Interviewer: The target is the RAB6-interacting golgin from Gossypium.

Target sequence: MTRATATFHNVEQRKRKHRAKSSKVMMKLISETRRKKQQSCWKEAAAAPPQGRLKRMETELAKMKAEMRDSAESLMAGKVEADQAEAKLQVLKLKLLAVKEIEAFLMGFL

Starting binder: SKAQEKLRKQLEIRIKIFNKAIKELEDDRKEAQEISDKLAEEKKNGSPEQKAAAEEGLKALKELKVELAAYKKEVEAMAAKAKAAAQ

This is the structural model for those sequences.
Amino acid sequence: MTRATATFHNVEQRKRKHRAKSSKVMMKLISETRRKKQQSCWKEAAAAPPQGRLKRMETELAKMKAEMRDSAESLMAGKVEADQAEAKLQVLKLKLLAVKEIEAFLMGFL
Amino acid sequence: SKAQEKLRKQLEIRIKIFNKAIKELEDDRKEAQEISDKLAEEKKNGSPEQKAAAEEGLKALKELKVELAAYKKEVEAMAAKAKAAAQ
Repeated sequence: MTRATATFHNVEQRKRKHRAKSSKVMMKLISETRRKKQQSCWKEAAAAPPQGRLKRMETELAKMKAEMRDSAESLMAGKVEADQAEAKLQVLKLKLLAVKEIEAFLMGFL
Repeated sequence: SKAQEKLRKQLEIRIKIFNKAIKELEDDRKEAQEISDKLAEEKKNGSPEQKAAAEEGLKALKELKVELAAYKKEVEAMAAKAKAAAQ
């Protein structure tokens, strides 16, 4: 049988190749680091003079900026994943249609 | 904040895309199984040419069912990750 259907592979996706960072490991590290830093910060706040409190506030603002940047990077990676999921779903649907054409041929009608 | 609200809305849109893809992958897997059952039945009573064609179709369906199930699991992982990020 030579009725193998041409797949949708001839359209190379022009999607920019993303070097997506593994977010699972980063999420675990962020969670553990956040826990440890909260404990350390609480102890230092209880003992520190006013200048130390200002330095800790500046450190917390820097952490918040870094966390916002990490969240934005994760959001962009998620958009790439959504686009890839839609594209691959269409490829798999085309493969299913190809087999449906084989079925229709074997059933003696079109 | 409004910036955080925008991010959450974008994540919710992606979760909907993933959930729709999961449903379509499962529906396509069921359809591939139905066609596989029909081709297996046709294989029993066909001419040698028809049996060979049914065998080729069954081989393609076996591979496709594996691909559909594997990718459904991948998209489920993507949806779970997006849902955790939205909380």

Designer: Every structure and change in binding described here is computed, not measured.

Interviewer: Predict how R14G, L61F and K81I together shift the binder's affinity.

Designer: Downward; affinity likely drops. R14 hydrogen-bonded to the backbone of target L75, L61 rested against target V99, and K81 formed a salt bridge with target E81. The variant cannot be placed reliably, and no single mutation can be blamed. The start remains the working design.

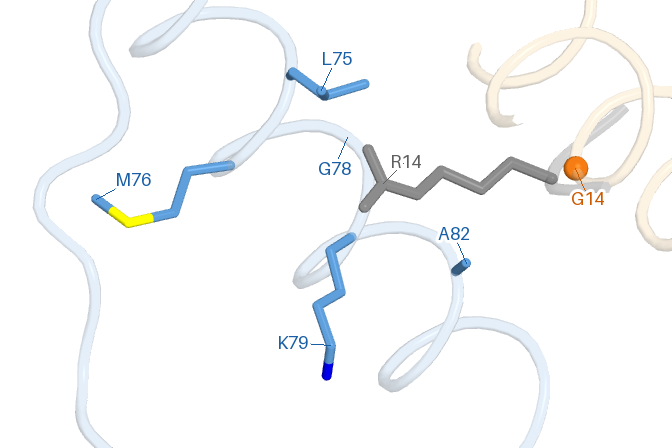
R14G on the earlier pose, with the old side chain gray, the new residue orange and target L75, G78 and K79 blue. Dashes in these pictures mark polar contacts in a single prediction; the description keeps to bonds found in a majority of the models.

Interviewer: Explain what Q4R, L7F and A85Q do to binding.

Designer: They enhance predicted binding, and all are kept. On the first helix, L7 met only target L75, while the broader F7 ring also covers S74. R4 finds no steady partner and Q85 just grazes target S74, so the ring is a plausible but unproven cause.

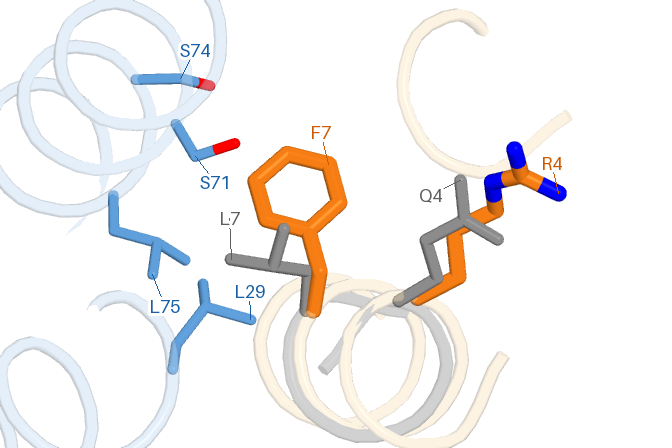
L7F and Q4R near target S71, S74 and L75, with the old binder laid onto the new pose.

Interviewer: Does E24F with L64Y tend to improve or spoil binding?

Designer: It spoils predicted binding badly, leaving no trustworthy pose, and is discarded. E24 paired with target K93, and L64 lay against target K95 and L96. Losing the charge pair or crowding the leucine's site could be responsible.

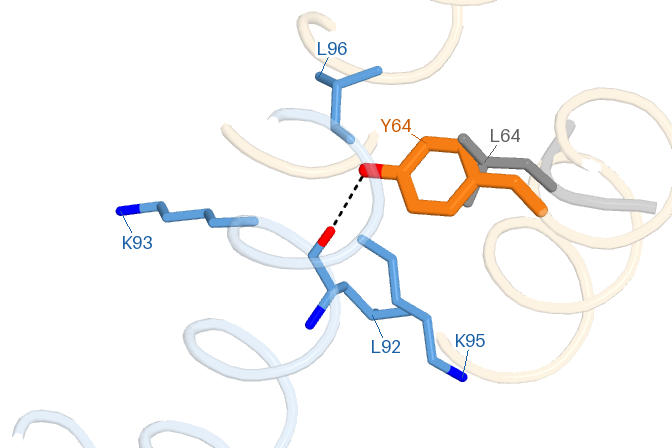
L64Y beside target L92, K95 and L96.

Interviewer: Does Y71L show enhanced affinity over the working design?

Designer: Yes, predicted affinity is enhanced, and it carries forward. This second-helix tyrosine touched target A85, K88 and L92 and hydrogen-bonded to the Q84 backbone. Leucine gives up that bond but adds target L89, while binder E74 gains a salt bridge with target K88. This largely nonpolar patch seems to prefer a purely hydrophobic side chain.

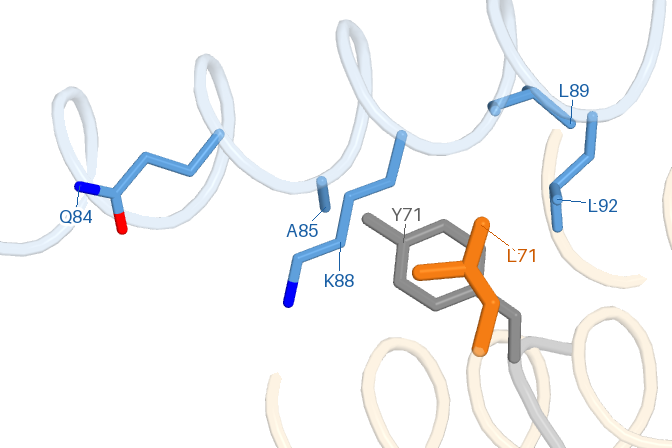
Y71L among target Q84, A85, K88, L89 and L92.

Interviewer: In which direction does M78Q push binding?

Designer: Nowhere; the prediction stays about level, so M78 remains. Methionine lay across target E81, A82 and A85. Glutamine covers less but hydrogen-bonds to the backbone of E81 and A82, apparently an even trade.

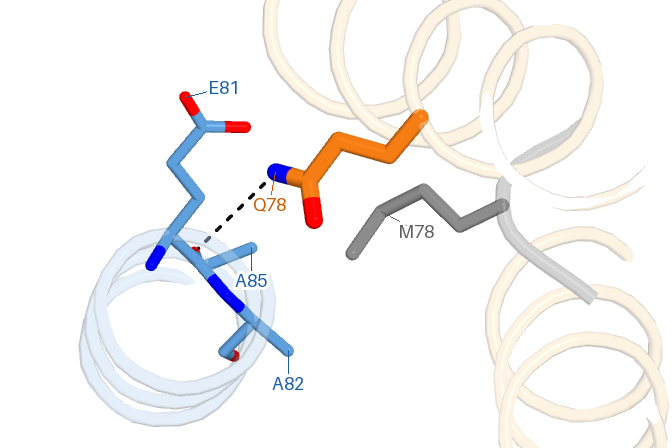
M78Q beside target E81, A82 and A85.

Interviewer: Is the K6Q, L64A variant expected to keep, gain or lose binding?

Designer: It is likely to lose a great deal, and is dropped. Position 6 has no steady target contact either way. L64 nestled against target L92, K95 and L96, whereas alanine scarcely reaches the leucines, and the salt bridges to target K93 and E103 also vanish. Lost hydrophobic bulk at 64 is the likelier cause.

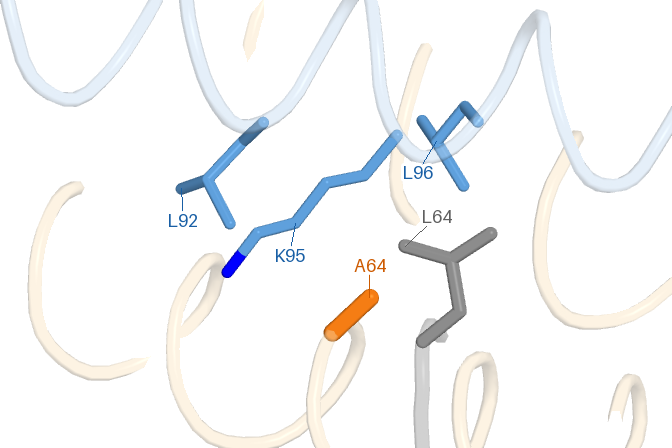
L64A facing target L92, K95 and L96.

Interviewer: Which way do Q10T and L71F shift affinity?

Designer: Neither way; affinity is likely unchanged, and neither is adopted. T10 still touches target L75, and F71 meets the same residues as leucine. Since a ring fits here, tyrosine's drawback may have been its hydroxyl rather than its size.

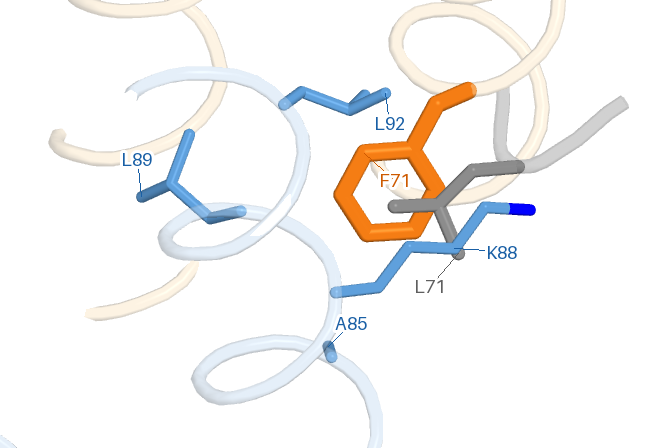
L71F among target A85, K88, L89 and L92.

Interviewer: What does K81R do?

Designer: It leaves predicted binding about the same, so K81 stays. Either positive side chain forms the salt bridge with target E81.

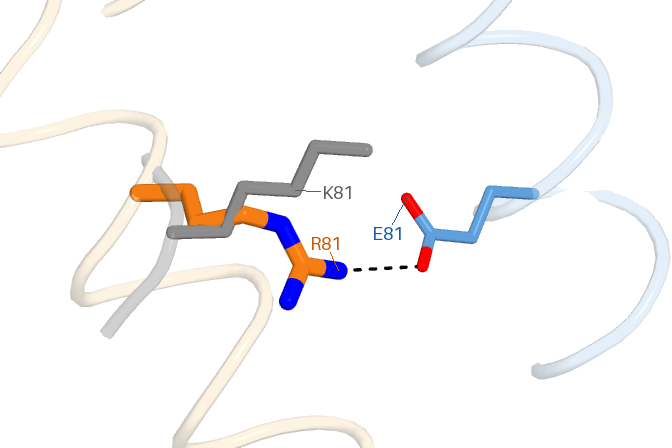
K81R opposite target E81.

Interviewer: Do E12N and E31Q improve or spoil binding?

Designer: Neither, by the prediction, and they are set aside. Position 12 makes no steady target contact. Q31 replaces the salt bridge to target K100 with a hydrogen bond and also touches L96.

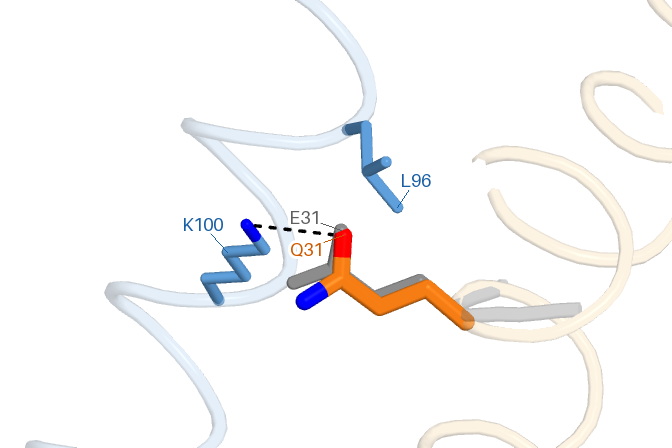
E31Q near target L96 and K100, with the old binder laid onto the new pose.

Interviewer: Does A21R with E42F enhance affinity?

Designer: Yes, predicted affinity rises, and both join the working design. A21 only brushed target L89; arginine lies along it and forms a salt bridge with target E86. E42 hardly reached target M107, whereas phenylalanine settles against L106 and M107, and binder E49 and A53 now meet target F105. Both new residues suit their surroundings, but their shares cannot be separated.

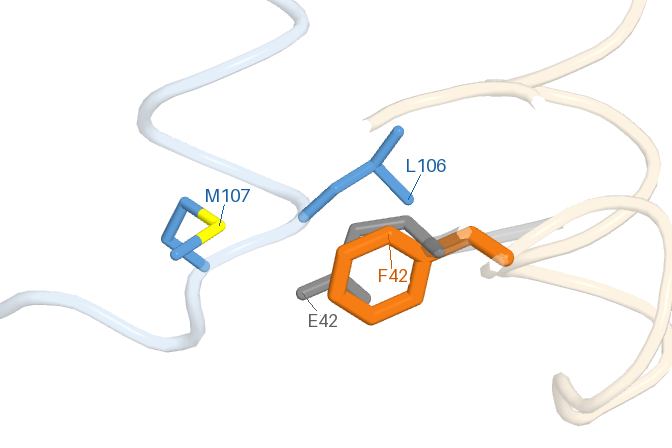
E42F beside target L106 and M107.

Interviewer: In which direction does E31Q alone push binding?

Designer: Predicted binding stays put, and E31 is retained. A hydrogen bond again replaces the salt bridge to target K100, suggesting the charge is dispensable.

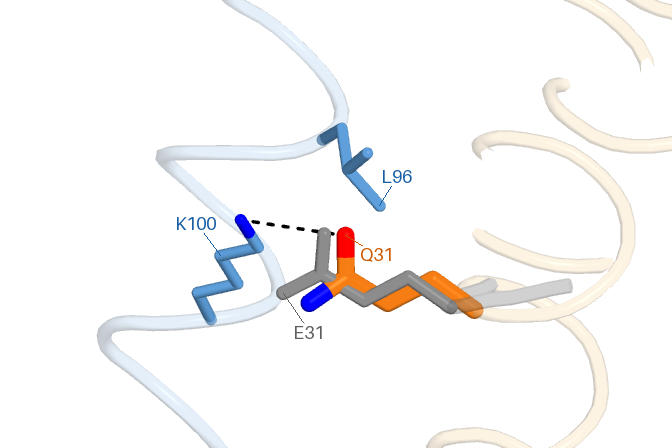
E31Q beside target L96 and K100.

Interviewer: Would E31Q with A53L keep, gain or lose binding?

Designer: It likely keeps it, and neither is taken up. Q31 behaves as before. L53 adds target I102 to alanine's F105 and L106, but binder E49 and E56 lose their contacts there, perhaps cancelling the benefit.

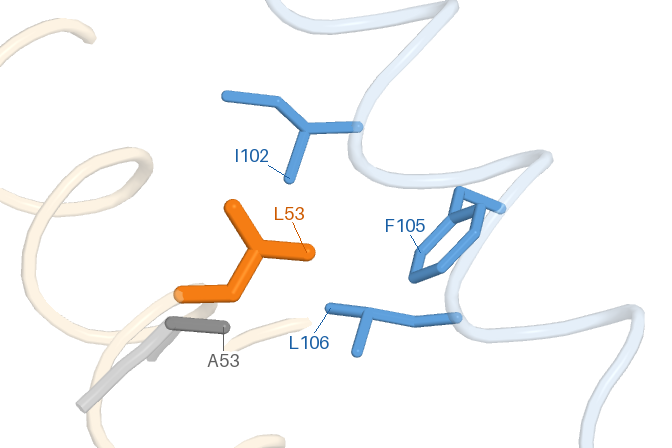
A53L near target I102, F105 and L106.

Interviewer: Predict the shift from F42I and E67D.

Designer: Downward; affinity likely drops, so both are rejected. I42 holds target L106 but loses M107, while the shorter D67 still touches target L92 and pairs with K95. The pose shifts, costing R14 its backbone bond and F7 its contacts with target S71 and S74. Either the lost ring or the shorter acid could be behind it.

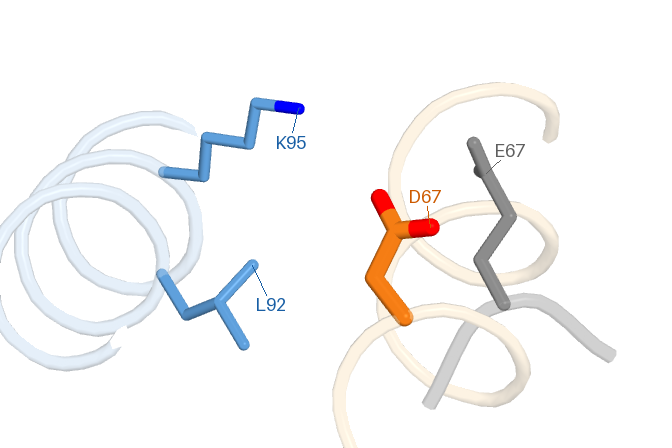
E67D beside target L92 and K95.

Interviewer: What do Q10E and L68M do?

Designer: They leave modelled binding essentially unchanged and are not kept. E10 still touches target L75, and M68 swaps target L92 for L96, one leucine for another.

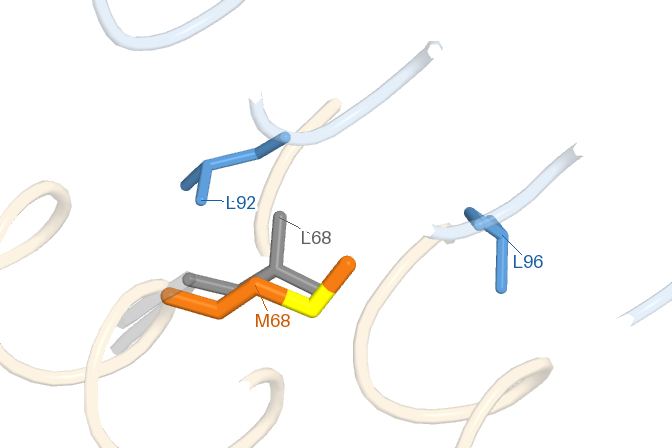
L68M near target L92 and L96.

Interviewer: Do E31D, L68D and E74R improve or spoil binding?

Designer: They seem to do neither in the prediction, and the working design stands. D31 keeps the salt bridge to target K100, but D68 nearly loses target L92, and R74 puts a positive charge beside target K88, its former partner. The contacts do not explain this tolerance.

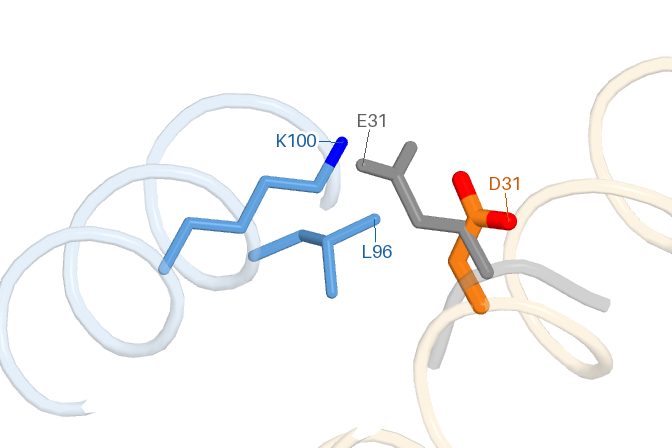
E31D near target L96 and K100.

Interviewer: Does combining F18L, D28Y and L39E enhance affinity?

Designer: No, predicted affinity is comparable, and none is kept. L18 loses target A82, and E39 still touches target L106. Y28 gives up the salt bridge with target K93 but spreads over L89, K93 and L96, which may compensate.

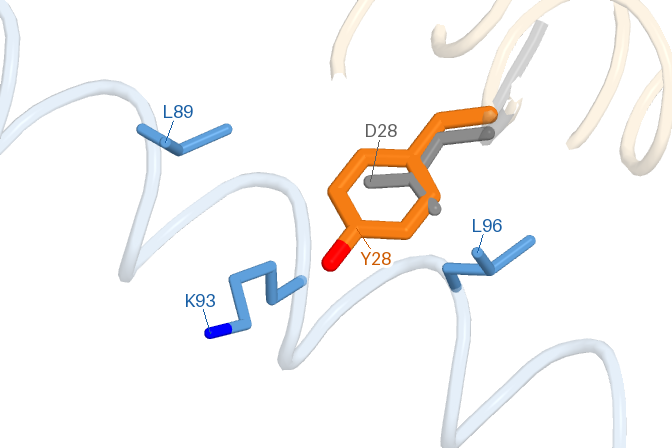
D28Y among target L89, K93 and L96.

Interviewer: Where do F18V and Q50V push binding?

Designer: Nowhere, as modelled, so both are passed over. V18 also loses target A82, suggesting that contact matters little. V50 keeps glutamine's contact with target L106 and adds F109.

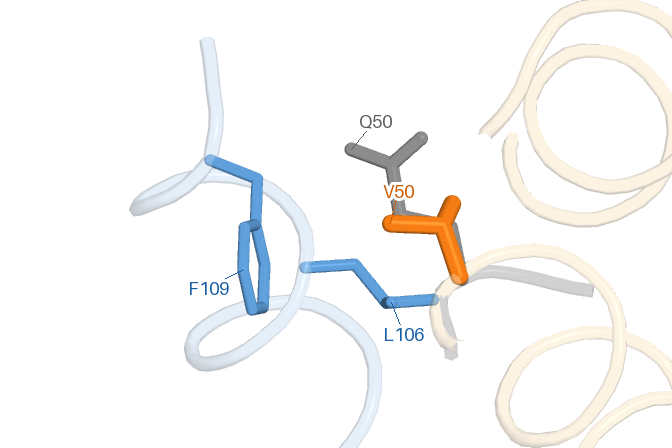
Q50V near target L106 and F109, with the old binder laid onto the new pose.

Interviewer: Is the E49D, L61A, E74A variant expected to keep, gain or lose binding?

Designer: It likely keeps it, without replacing the working design. D49 leaves target F105, A61 only skims V99, and A74 drops the salt bridge to K88. These contacts may be secondary, or offset as binder F42 and Q50 reach target L110 and F109 respectively.

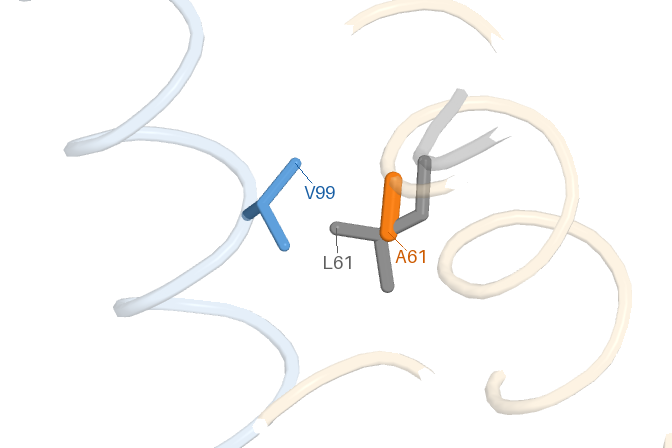
L61A facing target V99, with the old binder laid onto the new pose.

Interviewer: How do Q10L, R14V and G57W shift affinity?

Designer: Sharply downward in the prediction, with no dependable pose, so they are discarded. Q10 touched target L75, and R14 bonded to its backbone while lying along G78 and K79. Valine cannot make that side-chain bond, and tryptophan may not fit where glycine sat close to target I102. Either could explain the loss.

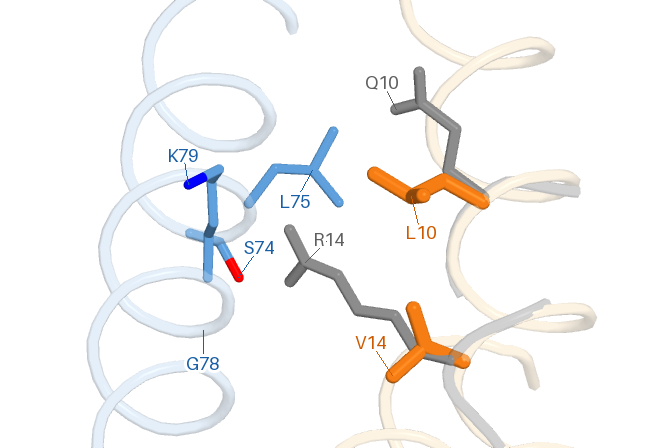
R14V and Q10L on the earlier pose, near target S74, L75, G78 and K79.

Interviewer: Which design is best overall?

Designer: The one carrying Q4R, L7F, A21R, E42F, Y71L and A85Q. It is predicted to bind far better than the start, with a confidently modelled interface.

Final binder: SKAREKFRKQLEIRIKIFNKRIKELEDDRKEAQEISDKLAEFKKNGSPEQKAAAEEGLKALKELKVELAALKKEVEAMAAKAKAQAQ

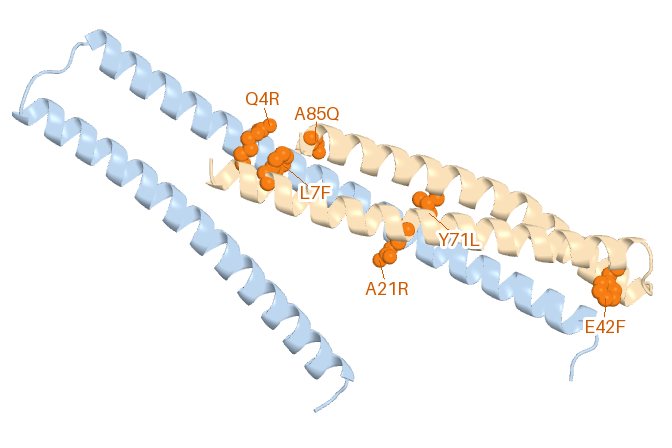
The final complex, with the target pale blue, the binder pale orange and side chains changed from the start as orange spheres.

Interviewer: What does this target want from a binder?

Designer: The predictions favor two helices covering the hydrophobic face of a long target helix. In the middle, they favor binder L64 against target L92 and L96, with leucine or phenylalanine at 71. At the ends, they favor F7 over target L75 and F42 over L106 and M107. Binder R14 bonds to the target's L75 backbone and R21 pairs with target E86. Most of these were tested only in combination.

Binder position 31 accepts an acid or amide, 78 methionine or glutamine, and 81 either lysine or arginine, while extra contact at 50 or 53 brings no clear predicted gain. The predictions argue against tyrosine at 71 and, less certainly, against replacing R14, shrinking or enlarging L64, or combining F42I with E67D.